Side-chain changes in a minibinder against an MmcQ/YjbR family protein

The binder covered a mostly helical surface of its target, a bacterial MmcQ/YjbR family DNA-binding protein, where a patch of leucine, methionine and phenylalanine side chains was bordered by aspartates. All structures and effects on binding described here were computed, not observed experimentally.

Target sequence: MKREEIYEYVKKQYGTVPEYLWRESPESAVLRHPNGKWYAVIMQVEKSRLGLEGDTKVDIIDVKCDPDMVGLLTQTYGFLPGYHMNKKYWITMLLDGTVSEAKILDFLDMSYDLIDGNV

Starting binder, 84 residues: SRAEDEAFLDSLRGNLPALVRSNPERFGFSSAEEAERAIGRSSGQSPSSQASKIFEEFEKDPYVIRLRKAFAKLERKRERRRRQ

Here is the predicted structure of the unmutated complex.
Amino acid sequence: MKREEIYEYVKKQYGTVPEYLWRESPESAVLRHPNGKWYAVIMQVEKSRLGLEGDTKVDIIDVKCDPDMVGLLTQTYGFLPGYHMNKKYWITMLLDGTVSEAKILDFLDMSYDLIDGNV
Amino acid sequence: SRAEDEAFLDSLRGNLPALVRSNPERFGFSSAEEAERAIGRSSGQSPSSQASKIFEEFEKDPYVIRLRKAFAKLERKRERRRRQ
């Protein structure tokens, strides 16, 4: 799933507009809930920084996750511990086709719901 | 969709051997080596009855149950939205 498709989805579904908060990483985007909390972060990262083979870059999405599920999910191909986020509560999904669109949107929606239902 | 949910859960089930090796005490083994012998992967043998029971009880795992419920909740929410 491409990052532009994610932006289209969250605009339609939640009214989210991506925020670009890092001068040194201008393509990195935050998806923010109306309550002010982040429910996703989209970045382009060198595969070597993710412990993957190769020197090319890949797009990733970080989403908040139920901490009880993190250990199970990060054993699945295409899922990693939250990159540059608290690994207790965040997971990373590869946006290179490894994870299906349906599952990316499922975990994205779950992240939004966790943020929406929490204080 | 439901079919995509089941395909994803089948993939997680296929990853149970790796989870068991990483967390042997959680599954009743004293070491990663004991767990690998029980799974039978390193020797090419069939799983022990203990390891076979772990795979049979995948559907009863609390995390799997919670994940299935989360998928079902999302599907009901999306279905209601499509009908409105």
């Amino acid at each position: 799933m491409k990052r532009e498709e994610i932006y289209e989805y969250v605009k339609k579904q939640y009214g989210t507009v991506p925020e670009y908060l890092w001068r040194e990483s201008p393509e990195s985007a935050v998806l923010r809930h109306p309550n002010g909390k982040w429910y996703a972060v989209i970045m382009q990262v060198e595969k070597s920084r993710l412990g993957l083979e190769g020197d090319t870059k890949v797009d990733i999405i970080d989403v908040k996750c139920d901490p009880d599920m993190v250990g199970l999910l990060t054993q699945t191909y295409g899922f990693l511990p939250g990159y540059h986020m608290n690994k207790k509560y965040w997971i990373t999904m590869l946006l290179d086709g490894t994870v299906s669109e349906a599952k990316i949107l499922d975990f994205l929606d779950m992240s939004y719901d966790l943020i929406d239902g929490n204080v | 969709s439901r079919a995509e949910d089941e395909a994803f859960l089948d993939s997680l089930r296929g990853n149970l051997p790796a989870l068991v090796r990483s967390n042997p005490e959680r599954f009743g083994f004293s070491s990663a080596e004991e767990a690998e012998r029980a799974i039978g992967r390193s020797s090419g043998q069939s799983p022990s009855s203990q390891a076979s029971k772990i795979f049979e009880e995948f559907e009863k795992d609390p995390y799997v149950i919670r994940l299935r419920k989360a998928f079902a909740k999302l599907e009901r929410k999306r279905e209601r939205r499509r009908r409105q």

Two binder helices formed the starting interface. On helix 1, Phe8 lay against target Leu73, Phe79, Lys103 and Phe107, while Leu12 and Leu19 met target Leu72. On helix 4, Leu67, Ala70, Phe71 and Leu74 gathered around target Met110, and Arg66, Lys77 and Arg78 paired with the bordering aspartates. Each round applied script-chosen changes to the baseline, the best design so far, and was compared with it. Changes always refer to binder positions.

Round 1. Y63R with L67K was predicted to weaken binding. On helix 4, Tyr63 had rested on target Asp68, and Leu67 on target Met69, Phe107 and Met110. The variant could not be placed reliably, but a lysine charge among those nonpolar groups was a plausible cost.

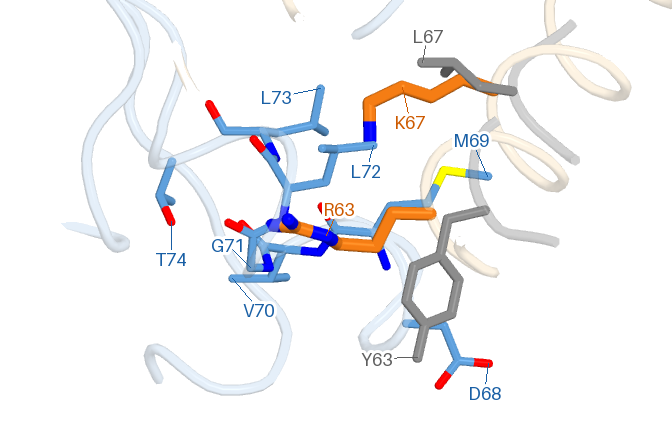
Y63R and L67K overlaid on the earlier pose near target Asp68, Met69 and Leu72, with old side chains gray, new ones orange and target residues blue. Throughout, dashed lines are the polar contacts of just the one model drawn; the text goes by what most predictions agree on, which may be fewer bonds.

Round 2. F8Y and R81D together were predicted to destabilize the complex. No dependable pose emerged. The tyrosine may have pushed a hydroxyl into the largely nonpolar site of Phe8, while the short aspartate may have forfeited the hydrogen bond from Arg81 to target Gln13.

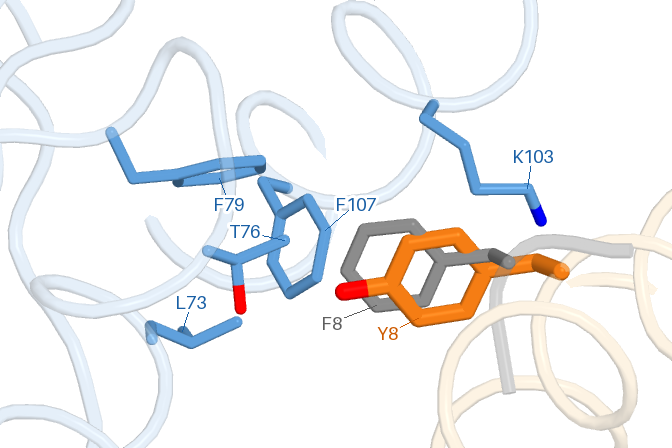
F8Y beside target Leu73, Phe79, Lys103 and Phe107.

Round 3. Pairing D5E with F8Y was predicted to weaken binding greatly. On helix 1, Asp5 had formed a salt bridge with target Lys103 while lying near the like-charged Asp106. Glutamate kept that charge on a longer side chain. The new contacts were uncertain, although a second setback involving Tyr8 cast suspicion on its hydroxyl.

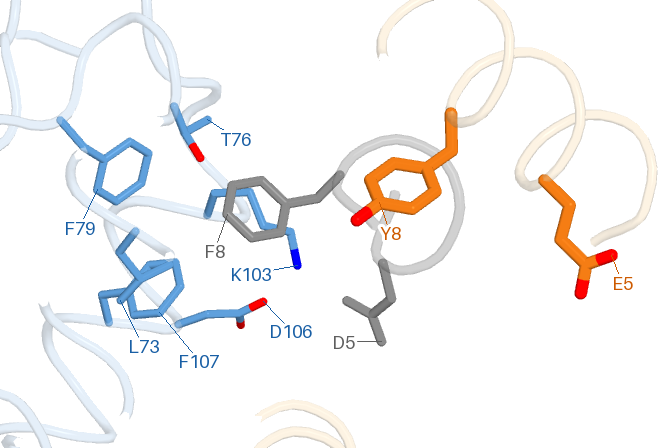
D5E and F8Y overlaid on the earlier pose near target Phe79, Lys103, Asp106 and Phe107.

Round 4. For K77S with R78E, the prediction was a less stable complex. Lys77 had paired with target Asp113, and Arg78 with target Asp106 and Asp109. Removing both positive charges and adding a negative one probably suited this acidic edge poorly, though no trustworthy pose was available to show it.

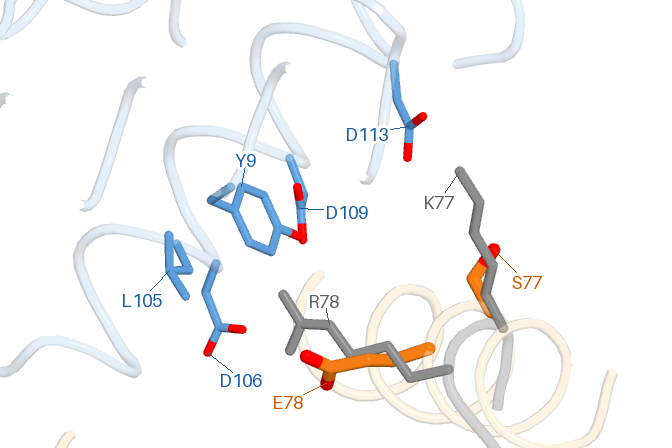
K77S and R78E beside target Asp106, Asp109 and Asp113.

Round 5. N15L and F71K were predicted to leave binding about the same, and the starting design remained the baseline. Asn15 had hydrogen-bonded to the backbone of target Gln75; in a shifted pose, Leu15 touched target Leu72 and Leu73. Lys71 gave up the ring's contacts with target Lys103, Phe107 and Met110 but formed a salt bridge with Asp106. Gains and losses apparently balanced.

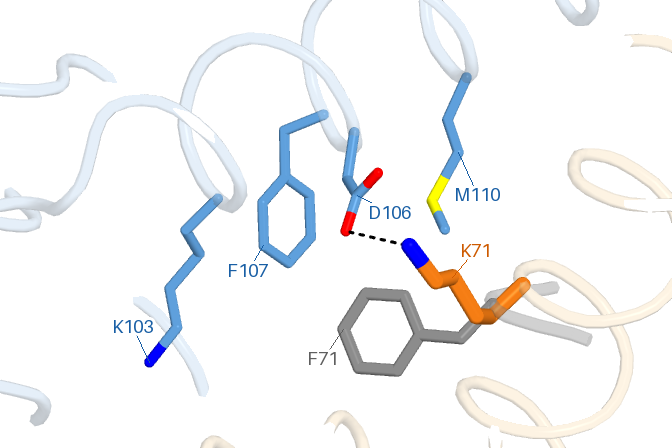
F71K beside target Lys103, Asp106, Phe107 and Met110.

Round 6. The combination of S11E, L19Q, E75K and K77V was predicted to stabilize the complex greatly and became the baseline. The binder shifted. Where Leu19 had touched target Leu72 and Gln75, Gln19 lay against Gly71 and Leu72 and hydrogen-bonded to the Gly71 backbone. Val77 exchanged the salt bridge to target Asp113 for packing against Asp106, Asp109 and Met110. Binder Asn15 gained a hydrogen bond to the target Leu72 backbone, while positions 11 and 75 still made little or no contact. The new fit probably helped, but no single change could be credited.

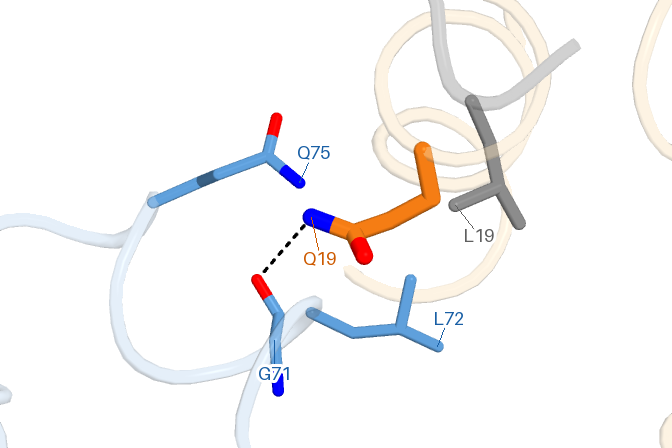
L19Q near target Gly71, Leu72 and Gln75, with the old binder overlaid on the new pose.

Round 7. F58Y with R78I was predicted to strengthen binding, and both were carried forward. In the shifted baseline, Arg78 merely leaned on target Asp106, so isoleucine kept that contact without sacrificing a salt bridge. Binder Arg81 gained packing against target Asp109. Position 58, on helix 3, made no lasting contact in either form, and the source of the gain remained unclear.

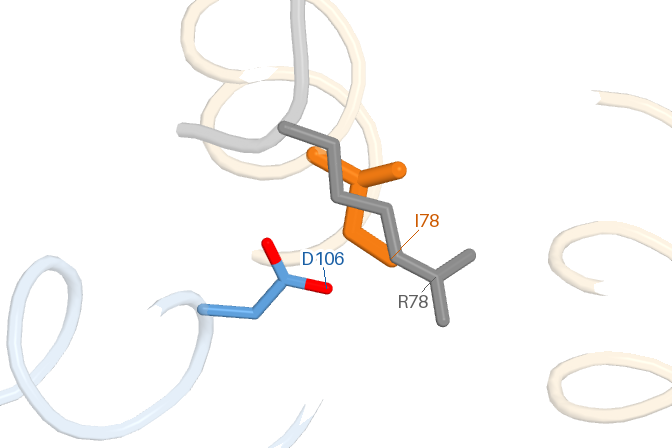
R78I beside target Asp106.

Round 8. Much weaker binding was predicted for F8Y with A70L. Phe8 had been nestled against target Phe79, Lys103 and Phe107, and Ala70 against target Asp66 and Met69. Both replacements added bulk at sites already in contact, so crowding was a possible cause, but the variant had no reliable placement.

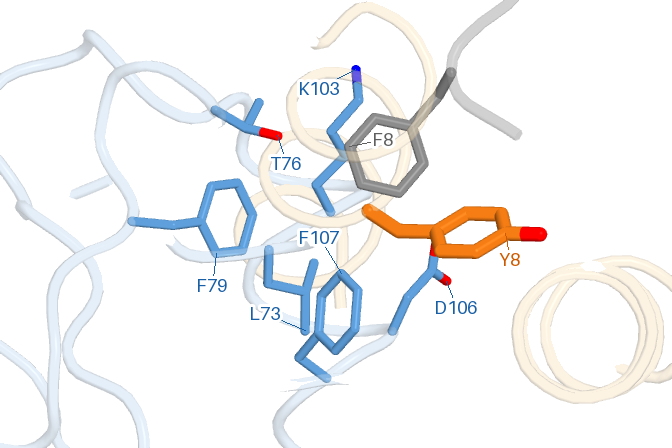
F8Y overlaid on the earlier pose near target Phe79, Lys103 and Phe107.

Round 9. R80S and Q84Y were predicted to destabilize the complex. Arg80, late in helix 4, had formed a salt bridge with target Asp113, whereas the terminal Gln84 only grazed target Tyr9 and Gln13. Neither replacement held a contact, making the lost charge pair the likelier explanation.

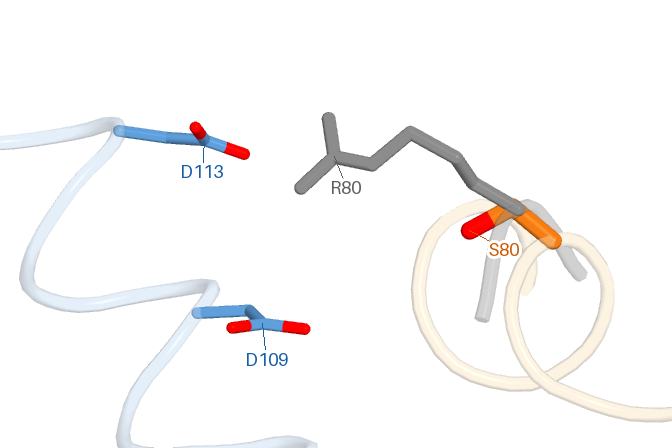
R80S beside target Asp109 and Asp113.

Round 10. Introducing F71S and R81N was predicted to weaken binding severely. Phe71 had by now settled on target Met69 and Leu72, while Arg81 lay along target Leu105 and paired with Asp106 and Asp109. The small, neutral replacements presumably supplied neither the nonpolar surface nor the charge, although their arrangement could not be modelled confidently.

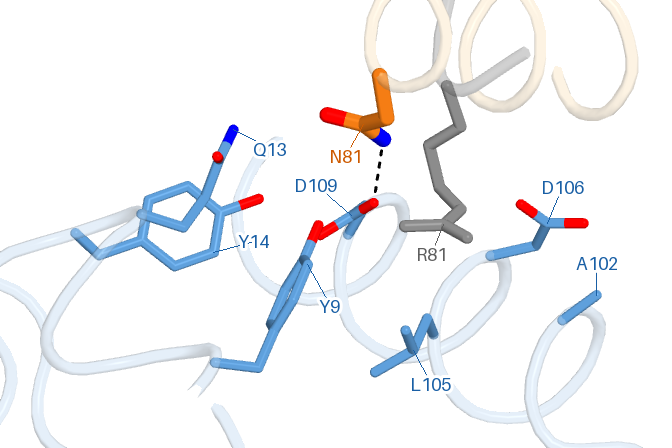
R81N near target Leu105, Asp106 and Asp109.

Round 11. R21Y and R37K were predicted to stabilize the complex and entered the baseline. Neither position, on helices 1 and 2 respectively, touched the target consistently before or after. Elsewhere, binder Leu74 gained contact with target Met110, while binder Lys73 lost its salt bridge to target Asp66. These contacts did not clearly explain the improvement.

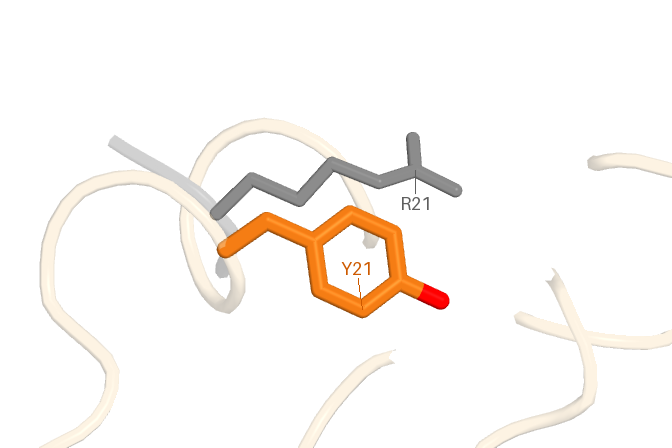
R21Y, with no target residue near enough to be drawn.

Round 12. With N15F and L74Y, the complex was predicted to be far less stable. Asn15 had made hydrogen bonds to target Thr76 and the Leu72 backbone and, through its own backbone, to Gln75. Phe15 only rested against Gln75 and Thr76. Tyr74 retained the leucine's contacts with target Phe107 and Met110 and added Met69. The lost hydrogen bonds offered one explanation, and the greater bulk at position 74 another.

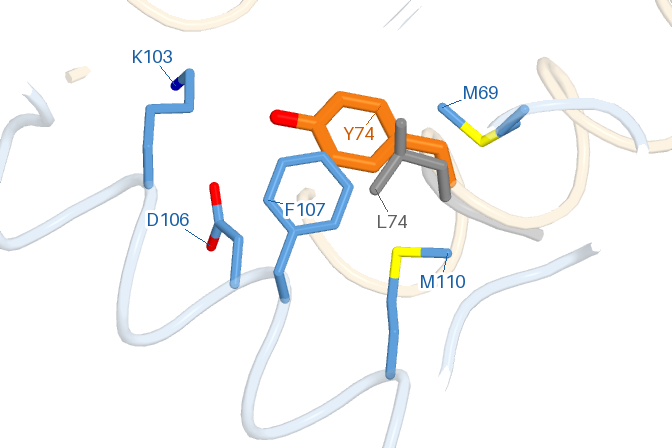
L74Y beside target Met69, Phe107 and Met110.

Round 13. Y63G with V77R was predicted to weaken binding. Glycine lost the tyrosine's packing against target Asp68 and its hydrogen bond to that residue's backbone, and may also have loosened helix 4. Arg77 still touched target Met110 and gained a salt bridge with Asp113, but left Asp106 and Asp109. The added charge pairing seemingly did not cover the losses.

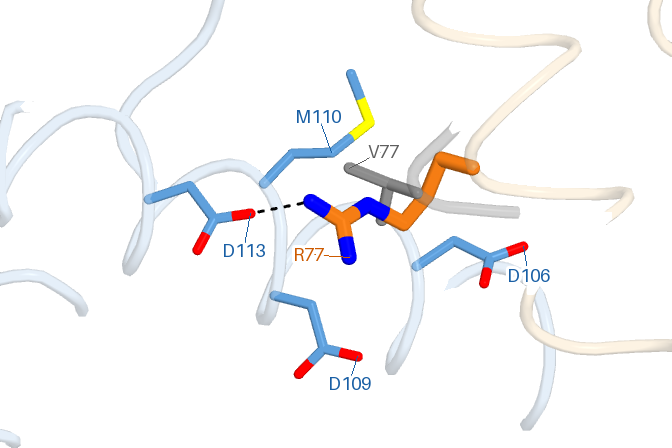
V77R beside target Asp106, Asp109, Met110 and Asp113.

Round 14. F8A and I78V were predicted to destabilize the complex greatly. Alanine removed the ring that had met target Phe79, Lys103 and Phe107, while valine trimmed a single carbon beside target Asp106. No credible pose resulted. Loss of the ring seemed the larger insult, though the two changes were not separated.

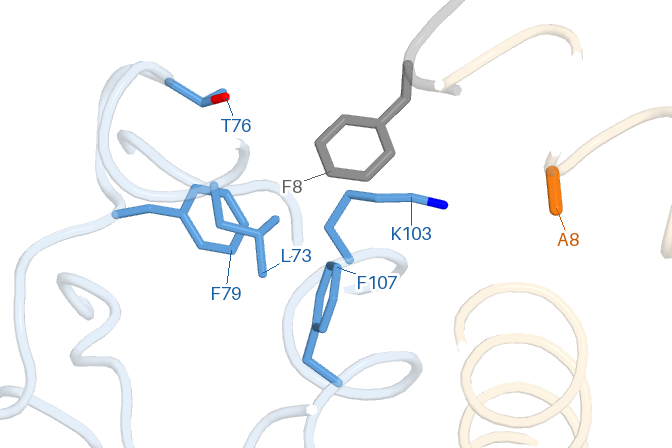
F8A overlaid on the earlier pose near target Phe79, Lys103 and Phe107.

Round 15. L67Y combined with V77K was predicted to weaken binding sharply. Leu67 had touched target Asp68 and Leu72, but Tyr67 kept only Leu72. Lys77 lay against target Met69 and Met110, without the valine's aspartate contacts or any salt bridge. Binder Asn15 and Tyr63 also lost hydrogen bonding, suggesting that the larger side chains disturbed the seating of both helices.

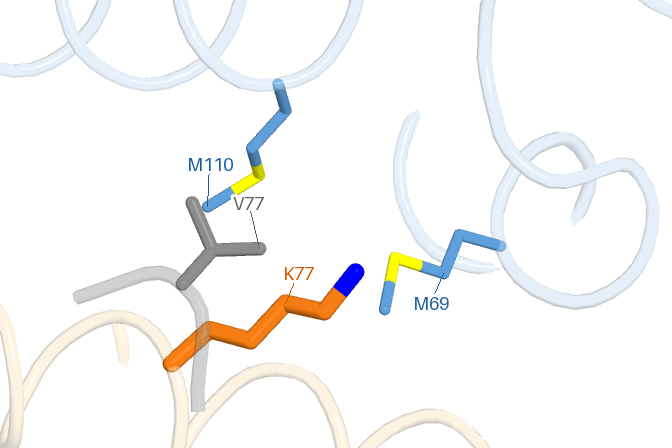
V77K near target Met69 and Met110, with the old binder overlaid on the new pose.

Round 16. A large destabilization was predicted for Y63F with F71I. Phe63, lacking only the hydroxyl, kept neither the hydrogen bond nor the packing at target Asp68. Ile71 still reached target Leu72 but no longer Met69. Both changes were chemically modest, which suggested that hydrophobicity alone was insufficient in this part of helix 4.

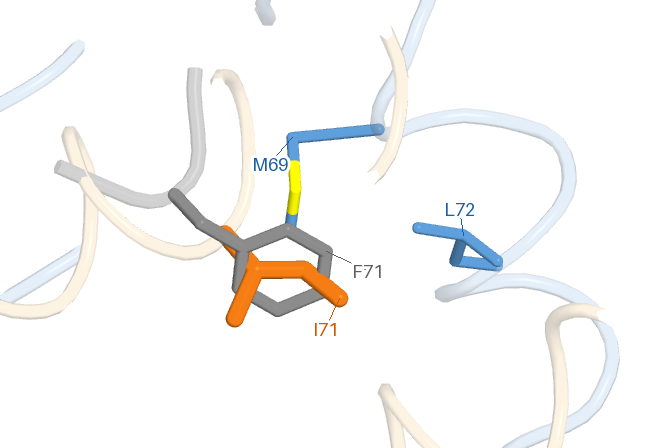
F71I beside target Met69 and Leu72.

Round 17. E11S, Q19L, V77K and I78R, all returns to starting residues, were predicted to weaken binding greatly. Lys77 regained its salt bridge to target Asp113, and Arg78 those to Asp106 and Asp109. Leu19 touched target Gly71 and Leu72 as glutamine had, and Ser11 made no stable contact. However, the pose shifted and binder Asn15 lost its hold on target Leu72. The overall fit apparently mattered more than the restored charge pairs.

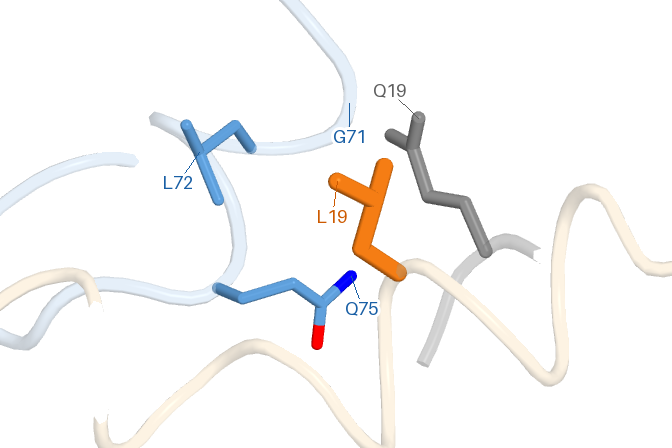
Q19L beside target Gly71, Leu72 and Gln75.

Round 18. Q19R and R66W were predicted to destabilize the complex severely. Gln19 had fitted against target Gly71 and Leu72, where arginine may have been too long, and tryptophan could not reproduce the salt bridge from Arg66 to target Asp68. Without a reliable pose, both explanations remained tentative.

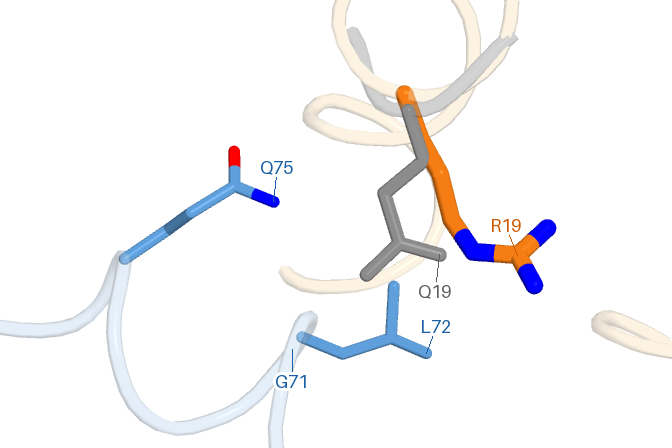
Q19R overlaid on the earlier pose near target Gly71, Leu72 and Gln75.

The best design was the baseline established in round 11, carrying S11E, L19Q, R21Y, R37K, F58Y, E75K, K77V and R78I. It was predicted to bind far more strongly than the starting design, and its interface was modelled with confidence.

Final sequence: SRAEDEAFLDELRGNLPAQVYSNPERFGFSSAEEAEKAIGRSSGQSPSSQASKIFEEYEKDPYVIRLRKAFAKLKRVIERRRRQ

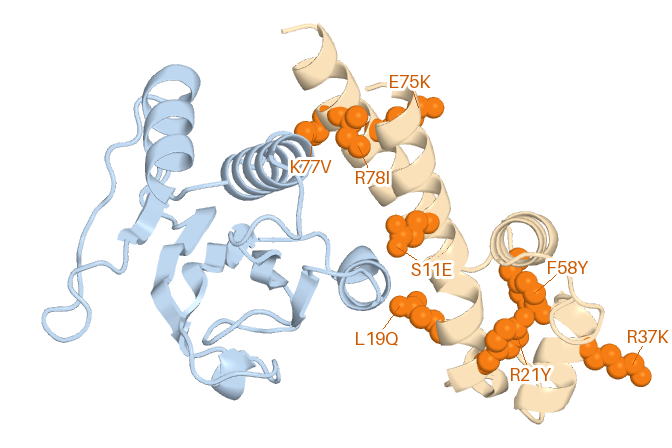
The whole final complex, with the target pale blue, the binder pale orange and side chains that differ from the start as orange spheres.

Because changes always came in groups, preferences at single positions remained inferences. On binder helix 1, the predictions favored phenylalanine at position 8 against target Phe79 and Phe107, alongside the unvaried Leu12. They also favored the amides Asn15 and Gln19 along the target stretch from Gly71 to Thr76, where backbone groups offered hydrogen bonds.

On helix 4, the favored designs set Tyr63 and Arg66 against target Asp68, supplying a hydrogen bond and an opposite charge. The nonpolar Leu67, Ala70, Phe71 and Leu74 covered target Met69, Leu72, Phe107 and Met110. The branched Val77 and Ile78 rested by target Asp106, leaving Arg80 and Arg81 to pair with target Asp113 and Asp106.

The predictions disfavored designs with tyrosine or alanine at position 8, added bulk at 67, 70 or 74, or the loss of Tyr63 or the arginines at 66, 80 and 81. Replacing Asn15 and Phe71 was tolerated once in the starting design, but not in later variants. Despite the acidic border, they also disfavored variants returning positive charge to positions 77 and 78, even where it produced salt bridges.